Substitutions in a minibinder against a predicted HKD family nuclease

The target was a predicted HKD family nuclease from Pseudomonas.

Target sequence: MRLISNQDASSNHLRQILTIVANAQRVVLVSGWIKHEGIDLLMSSLKAALERGASVTLFTNAEHTQEDSLTKLKSLNGLNHVIVPKSLIYLHTKLYYVEDNKGFKAIIGSANITKDALRKNEELSVYIEGALDCDEHQQLKAYLSHLDELERKVRGEIEIVRSNNI

Starting binder sequence: SLEVTPTFRGRTFTIRIDVLKRDGNRRLVRVDVEHKGRTYTQEAEAVRDPRSPEPVFIIYINNLKLEDGDSVNFRIRAILDD

Predicted starting complex, target first:
Amino acid sequence: MRLISNQDASSNHLRQILTIVANAQRVVLVSGWIKHEGIDLLMSSLKAALERGASVTLFTNAEHTQEDSLTKLKSLNGLNHVIVPKSLIYLHTKLYYVEDNKGFKAIIGSANITKDALRKNEELSVYIEGALDCDEHQQLKAYLSHLDELERKVRGEIEIVRSNNI
Amino acid sequence: SLEVTPTFRGRTFTIRIDVLKRDGNRRLVRVDVEHKGRTYTQEAEAVRDPRSPEPVFIIYINNLKLEDGDSVNFRIRAILDD
Repeated sequence: MRLISNQDASSNHLRQILTIVANAQRVVLVSGWIKHEGIDLLMSSLKAALERGASVTLFTNAEHTQEDSLTKLKSLNGLNHVIVPKSLIYLHTKLYYVEDNKGFKAIIGSANITKDALRKNEELSVYIEGALDCDEHQQLKAYLSHLDELERKVRGEIEIVRSNNI
Repeated sequence: SLEVTPTFRGRTFTIRIDVLKRDGNRRLVRVDVEHKGRTYTQEAEAVRDPRSPEPVFIIYINNLKLEDGDSVNFRIRAILDD
């Protein structure tokens, strides 16, 4: 475990997030607030992840998902964007989670996906890494499973569409 | 093309999917979502589900804003190479 702040531009939240996403096979980002400038800073990394076949999921709070951010996110083909309405729960988590076949990495703390939070604001997060199914990973997996339940409540599932015979 | 008529949150939709391009385990698709006579068209990238023995592709429709201001999301599992 180590701490991340924005005091050093070479190791701020933006830099650390870009580093962990670079080779991930699965990316889960959770930010109650998003702004289009924050999305811009992550755009190339998320697009590269999607292009190499990684899964990318973004959870945001319906009350704080800026319209300009929605426009930018539409250019990320294959993105699973889950907008969580207040009527289910007020989403305020800030989690940047990745995994591959060897382990996981996570950044958990105060920084939303906004330009200022990723680069300039006084923000503090913990960095955690480990092997798949270690104690920390099991706790993170339990939380991610809870987020999957929220997704199922807001997303219509359409199973196995077959046949051109209509 | 594929077509399905799901009901979700009390709304009936007609969704049509057409493959535009093939690229390995990915497909570029055009998705037409019809609701109350209005059609919403978008392109999406479908990714093959590696766990399925059948050529099942997963398509996400994120934050489709309807004419009444409501938004809907879909995850579609489709056989695109039948």

All structures were modeled, and every effect on binding is a computed estimate that no experiment has checked.

The first mutant carried N73S, on strand 7 of the binder. The starting design could not be placed reliably on the target, so N73 had no assignable contacts. The calculation strongly favored the substitution, and this mutant became the running best. S73 paired its backbone with target G156, hydrogen-bonded to the backbone of target V154 and lay against target R155. The smaller serine probably let the binder and target strands come close enough to pair.

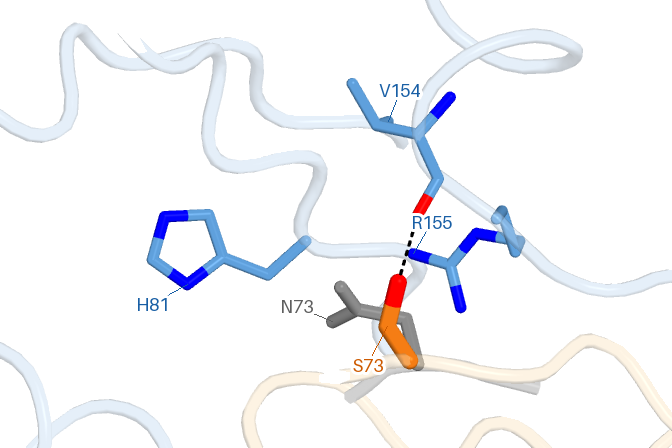
N73S beside target H81, V154 and R155, with the old side chain in gray, the new one in orange and target residues in blue. Dashes in these pictures mark polar contacts in a single prediction; a bond that most other predictions lack is treated as absent in the text.

Y60L, on strand 5, replaced a tyrosine that rested on target L79 and N80. The calculation was essentially indifferent, and the running best kept its tyrosine. L60 made no lasting contact. Elsewhere, binder V4, R9 and K65 gained contacts while binder R26 and E45 lost some, so the changes may have offset one another.

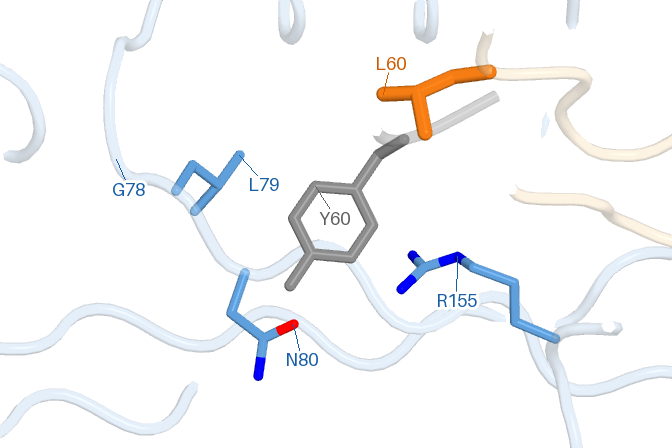
Y60L with target G78, L79, N80 and R155.

The next mutant combined I61Q on strand 5 with the reversion S73N. Binder I61 had only grazed target R155, whereas S73 engaged target V154 through G156. The pair was strongly disfavored. The model no longer settled on a dependable arrangement of the two chains. Restoring the asparagine could explain this, given how the starting design behaved, but the effect of I61Q was not isolated.

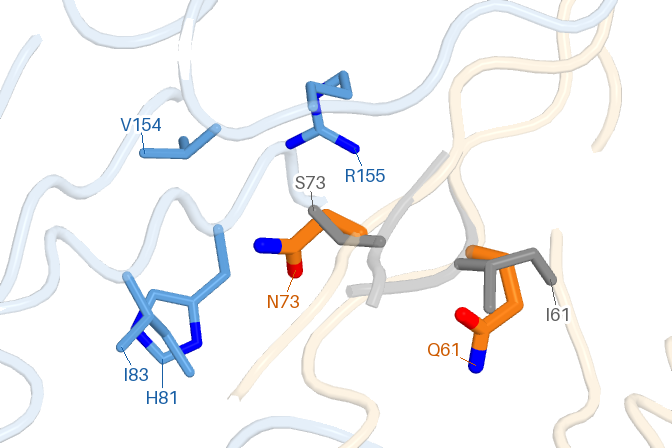
S73N and I61Q with target H81, I83, V154 and R155.

On strand 1, L2F exchanged a leucine that lay against target I160 and R162 for an aromatic residue. The calculation disfavored it. F2 kept both neighbors and also reached target V161, so the contacts did not explain the decline.

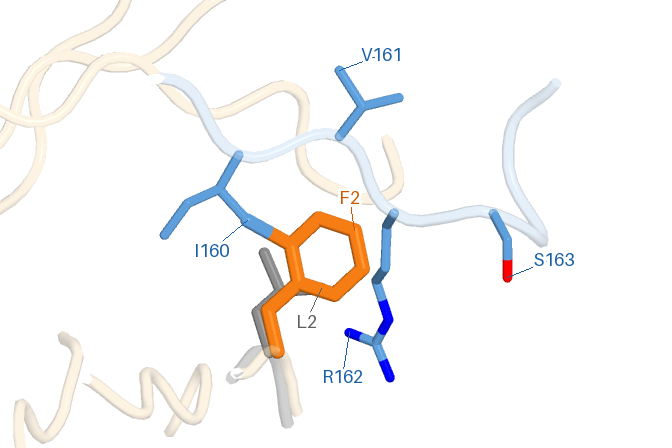
L2F next to target I160, V161, R162 and S163.

R75Y and L80E were made together. Binder R75, on strand 7, paired its backbone with target G156 and I158, leaned on target R155 and E157, and formed a salt bridge with that glutamate. Binder L80, in a loop, had no consistent partner. This mutant was heavily disfavored and could not be placed with confidence. Loss of the salt bridge was a plausible cause, although the new charge at binder position 80 may have contributed.

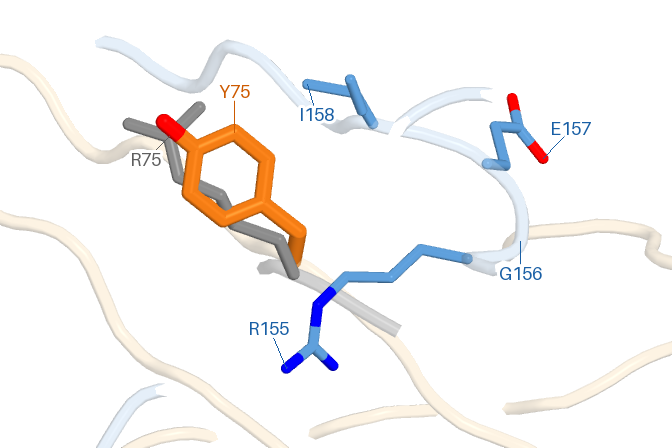
R75Y alongside target R155, G156, E157 and I158.

A78E put an acidic side chain on strand 7, where alanine had just brushed target I160. It was disfavored relative to the running best. E78 formed a salt bridge with target R162, and binder I79 and L80 also gained contacts with that arginine. These gains left the result unexplained, though an exposed salt bridge often returns little once its charges have shed water.

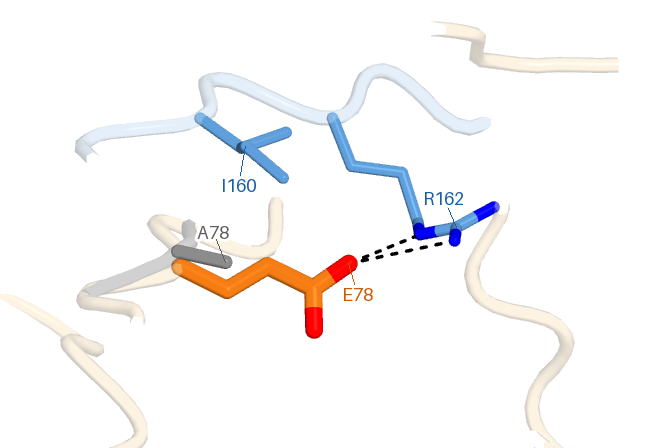
A78E near target I160 and R162.

Another mutant joined Y60L to R75K, altering both the tyrosine on target L79 and N80 and the arginine bridged to target E157. The calculation disfavored it by a wide margin, and no reliable binding mode emerged. Since Y60L alone had been neutral, the damage was attributable to R75K, by itself or in combination. Lysine kept the charge, which suggested that arginine's reach or its flat, hydrogen-bonding guanidinium group mattered too.

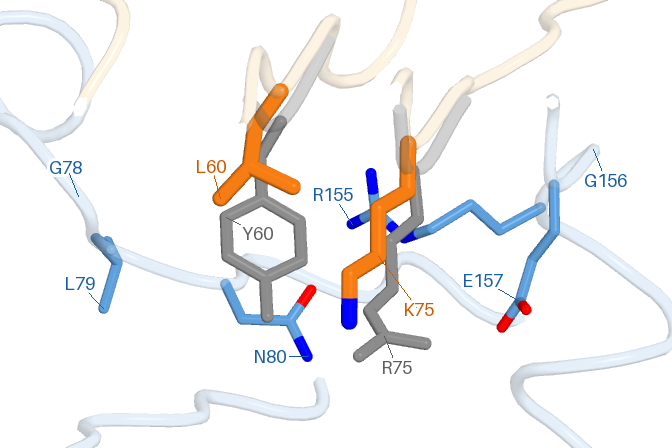
R75K and Y60L with target G78, L79, N80, R155, G156 and E157.

E45T, on strand 4, shortened a side chain that sat against target N77. The substitution was favored by the calculation and joined N73S in the running best. T45 touched the same asparagine, so no new partner accounted for the gain. Threonine is uncharged and well suited to β-strands, and it may have steadied this part of the sheet.

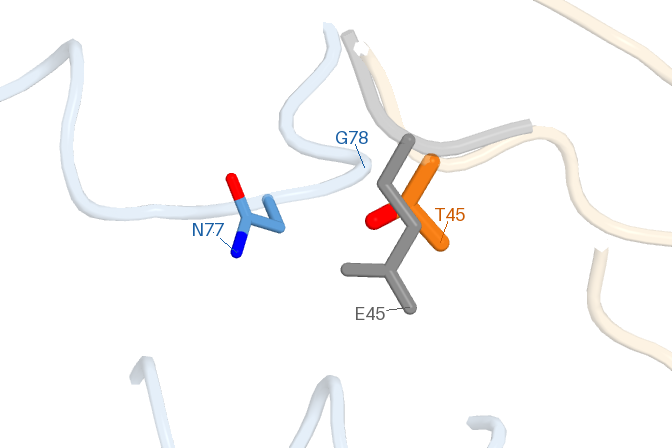
E45T beside target N77 and G78.

F74S removed a ring from strand 7 that had covered target G156 and I158, at a residue whose backbone hydrogen-bonded to target R155. It was strongly disfavored. The backbone bond survived, and binder S73 gained a hydrogen bond to target R155. However, the ring's packing was gone, and binder R75 no longer rested on target R155 and E157. The paired strands appeared to need hydrophobic cover that an extra polar contact could not replace.

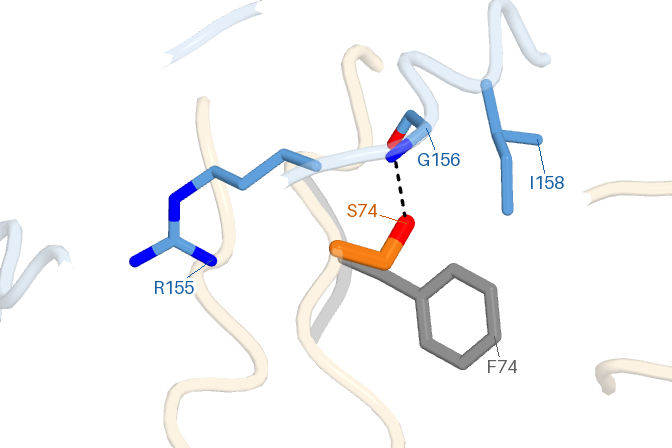
F74S with target R155, G156 and I158.

F8D and S73D introduced two aspartates. Binder F8 had reached from a loop onto target R155 and G156, while S73, in the current running best, held only its backbone pairing with target G156. The calculation came out heavily against this mutant, and its placement on the target was uncertain. Either substitution could have been responsible.

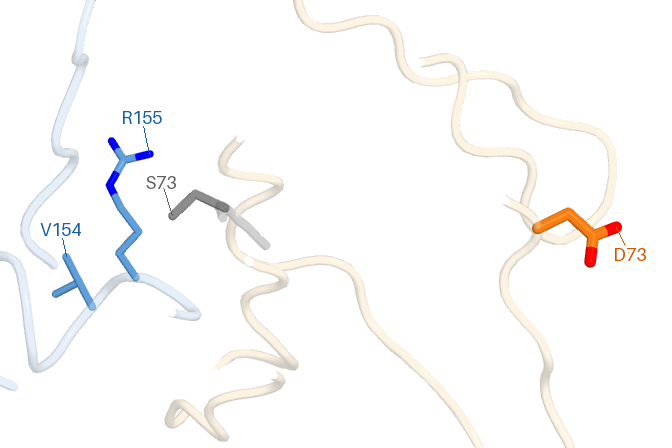
S73D near target V154 and R155, with the mutant laid onto the earlier design's pose.

F8D was then made alone, replacing the same ring over target R155 and G156. This too was strongly disfavored, again with no trustworthy pose. F8D was therefore enough to cause such a decline, which left the effect of S73D unknown. The site seemed to need a broad nonpolar surface against the arginine and glycine more than a complementary charge.

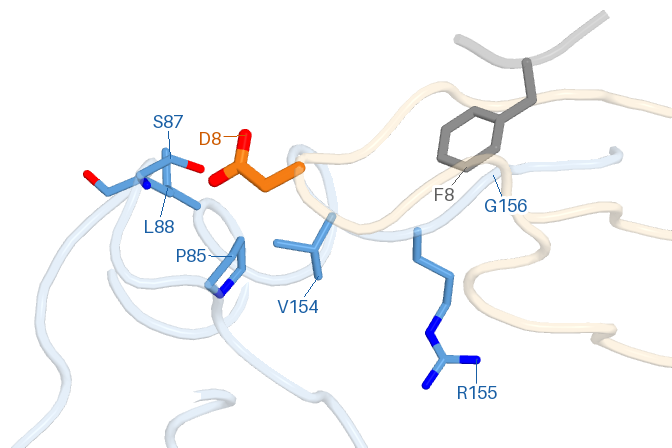
F8D among target P85, S87, L88, V154, R155 and G156, with the mutant laid onto the earlier design's pose.

Y60N placed a small amide where the tyrosine now leaned on target N80. The calculation disfavored it sharply and could not position the binder with any certainty. As leucine had been tolerated earlier without steady target contact, hydrophobic bulk or support for the binder's own strand may have mattered here, and asparagine offers little of either.

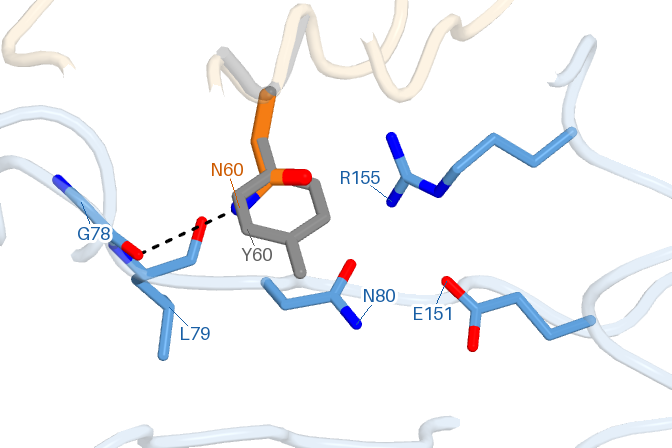
Y60N with target G78, L79, N80, E151 and R155.

Two loop substitutions, R9L and N63G, came together. Binder R9 had skimmed target K153 and V154, and binder N63 had nestled against target L70 and I83. The mutant was disfavored. L9 only grazed target K153 and G63 only grazed target I83, although binder F8, T45 and Y60 picked up contacts. Lost packing and a looser loop at binder position 63 offered one explanation, but R9L could not be excluded.

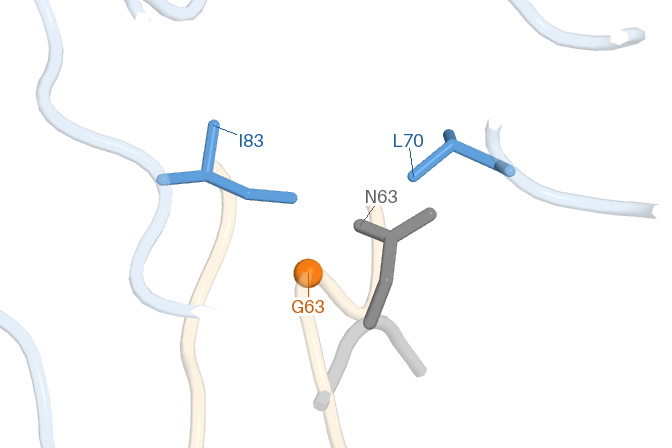
N63G facing target L70 and I83.

R77A truncated a strand 7 arginine that lay along target E159 and formed a salt bridge with it, while its backbone paired with target I158 and I160. The calculation disfavored the change. A77 preserved the backbone pairing, and binder V4 gained a contact with target I158, but the interaction with target E159 disappeared. The side chain thus seemed to add something beyond the strand pairing.

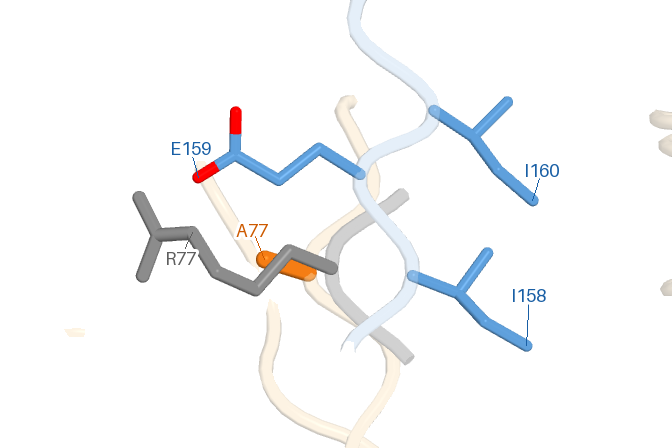
R77A opposite target I158, E159 and I160.

Y60T swapped the tyrosine on target N80 for a short, β-branched residue. It was disfavored, though less severely than Y60N. T60 had no persistent contact and the binder shifted: its F8 and R9 gained contacts, while its T45 let go of target N77 and its N62 lost contacts with target L79 and H81. Threonine may have supported the strand better than asparagine while lacking the bulk of leucine or tyrosine.

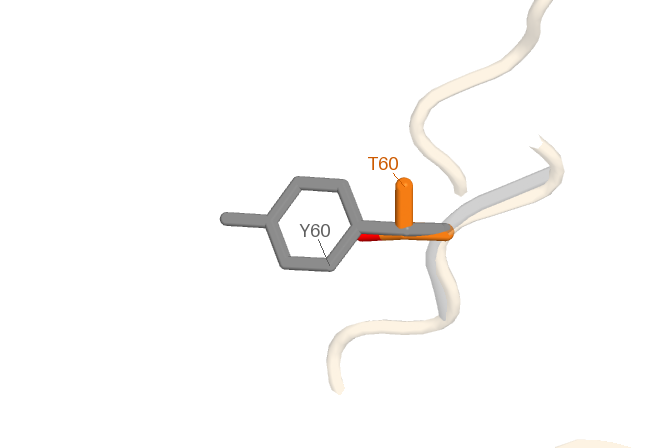
Y60T, with the old binder laid onto the new pose and no target residue close enough to be drawn.

A44I and V47R enlarged two strand 4 residues, neither of which had made steady contact with the target. The calculation favored the pair, and both were carried into the running best. R47 hydrogen-bonded to the backbone of target G53 and stretched across target G53, A54 and S55. I44 lightly touched target N77, to which binder T45 gained a backbone hydrogen bond. The arginine's new patch looked like a reason for the gain, but the two substitutions were not made separately.

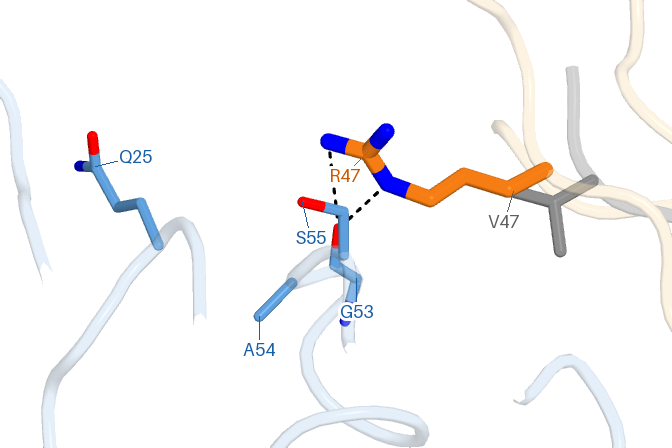
V47R with target Q25, G53, A54 and S55.

R47E reversed the charge of that arginine on target G53, A54 and S55. The mutant was strongly disfavored. E47 found no stable partner, binder T45 lost its backbone hydrogen bond to target N77, and binder N62 lost its bond to the backbone of target H81, although binder F8 gained target V154. Glutamate cannot donate a side-chain hydrogen bond as arginine does. Valine had lacked these contacts too, so the size of the decline suggested an added cost from the negative charge.

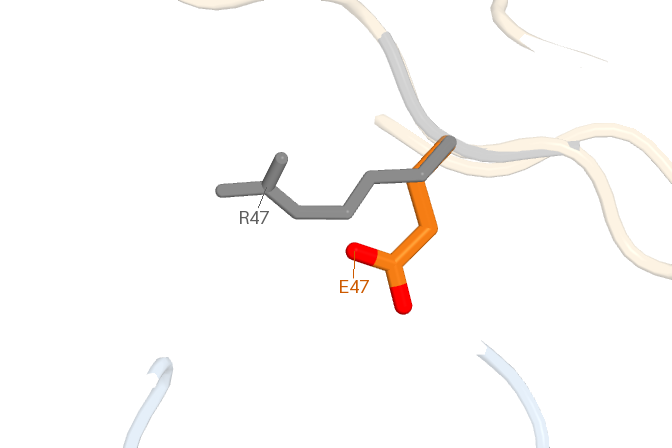
R47E, with the old binder laid onto the new pose and no target residue near enough to be shown.

The best design overall carried N73S, A44I, E45T and V47R. The calculation strongly favored it over the starting design and predicted its interface with confidence.

Final binder sequence: SLEVTPTFRGRTFTIRIDVLKRDGNRRLVRVDVEHKGRTYTQEITARRDPRSPEPVFIIYINNLKLEDGDSVSFRIRAILDD

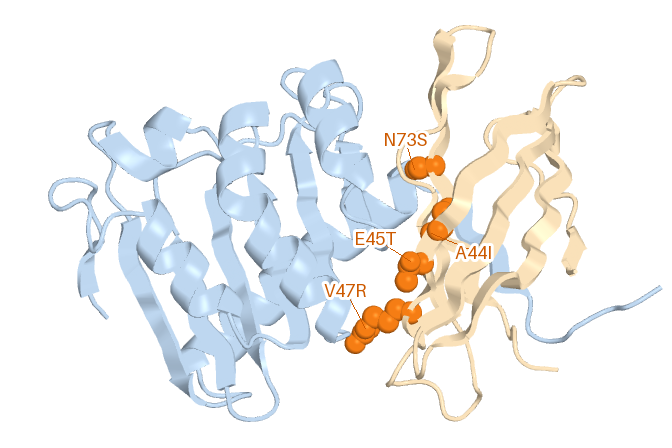
The final complex, with the target in pale blue, the binder in pale orange and side chains that differ from the start as orange spheres.

The predictions favored a binder whose residues 73 to 79 paired backbone to backbone with target G156, I158 and I160. Along that binder segment they preferred a small serine to asparagine at 73, a phenylalanine at 74, and arginines at 75 and 77 facing target E157 and E159. Binder F8 supplied further aromatic cover over target R155 and G156. Beyond the paired strands, the favored binder had a bulky tyrosine or leucine at 60, threonine at 45 against target N77, and arginine at 47, introduced with isoleucine at 44, reaching target G53 to S55.

The predictions argued against replacing binder F8, Y60 or F74 with small polar residues, giving up the arginines at binder positions 75 and 77, or placing glutamate at binder position 47. They also disfavored phenylalanine at binder position 2 and glutamate at 78, even though both added contacts with the target.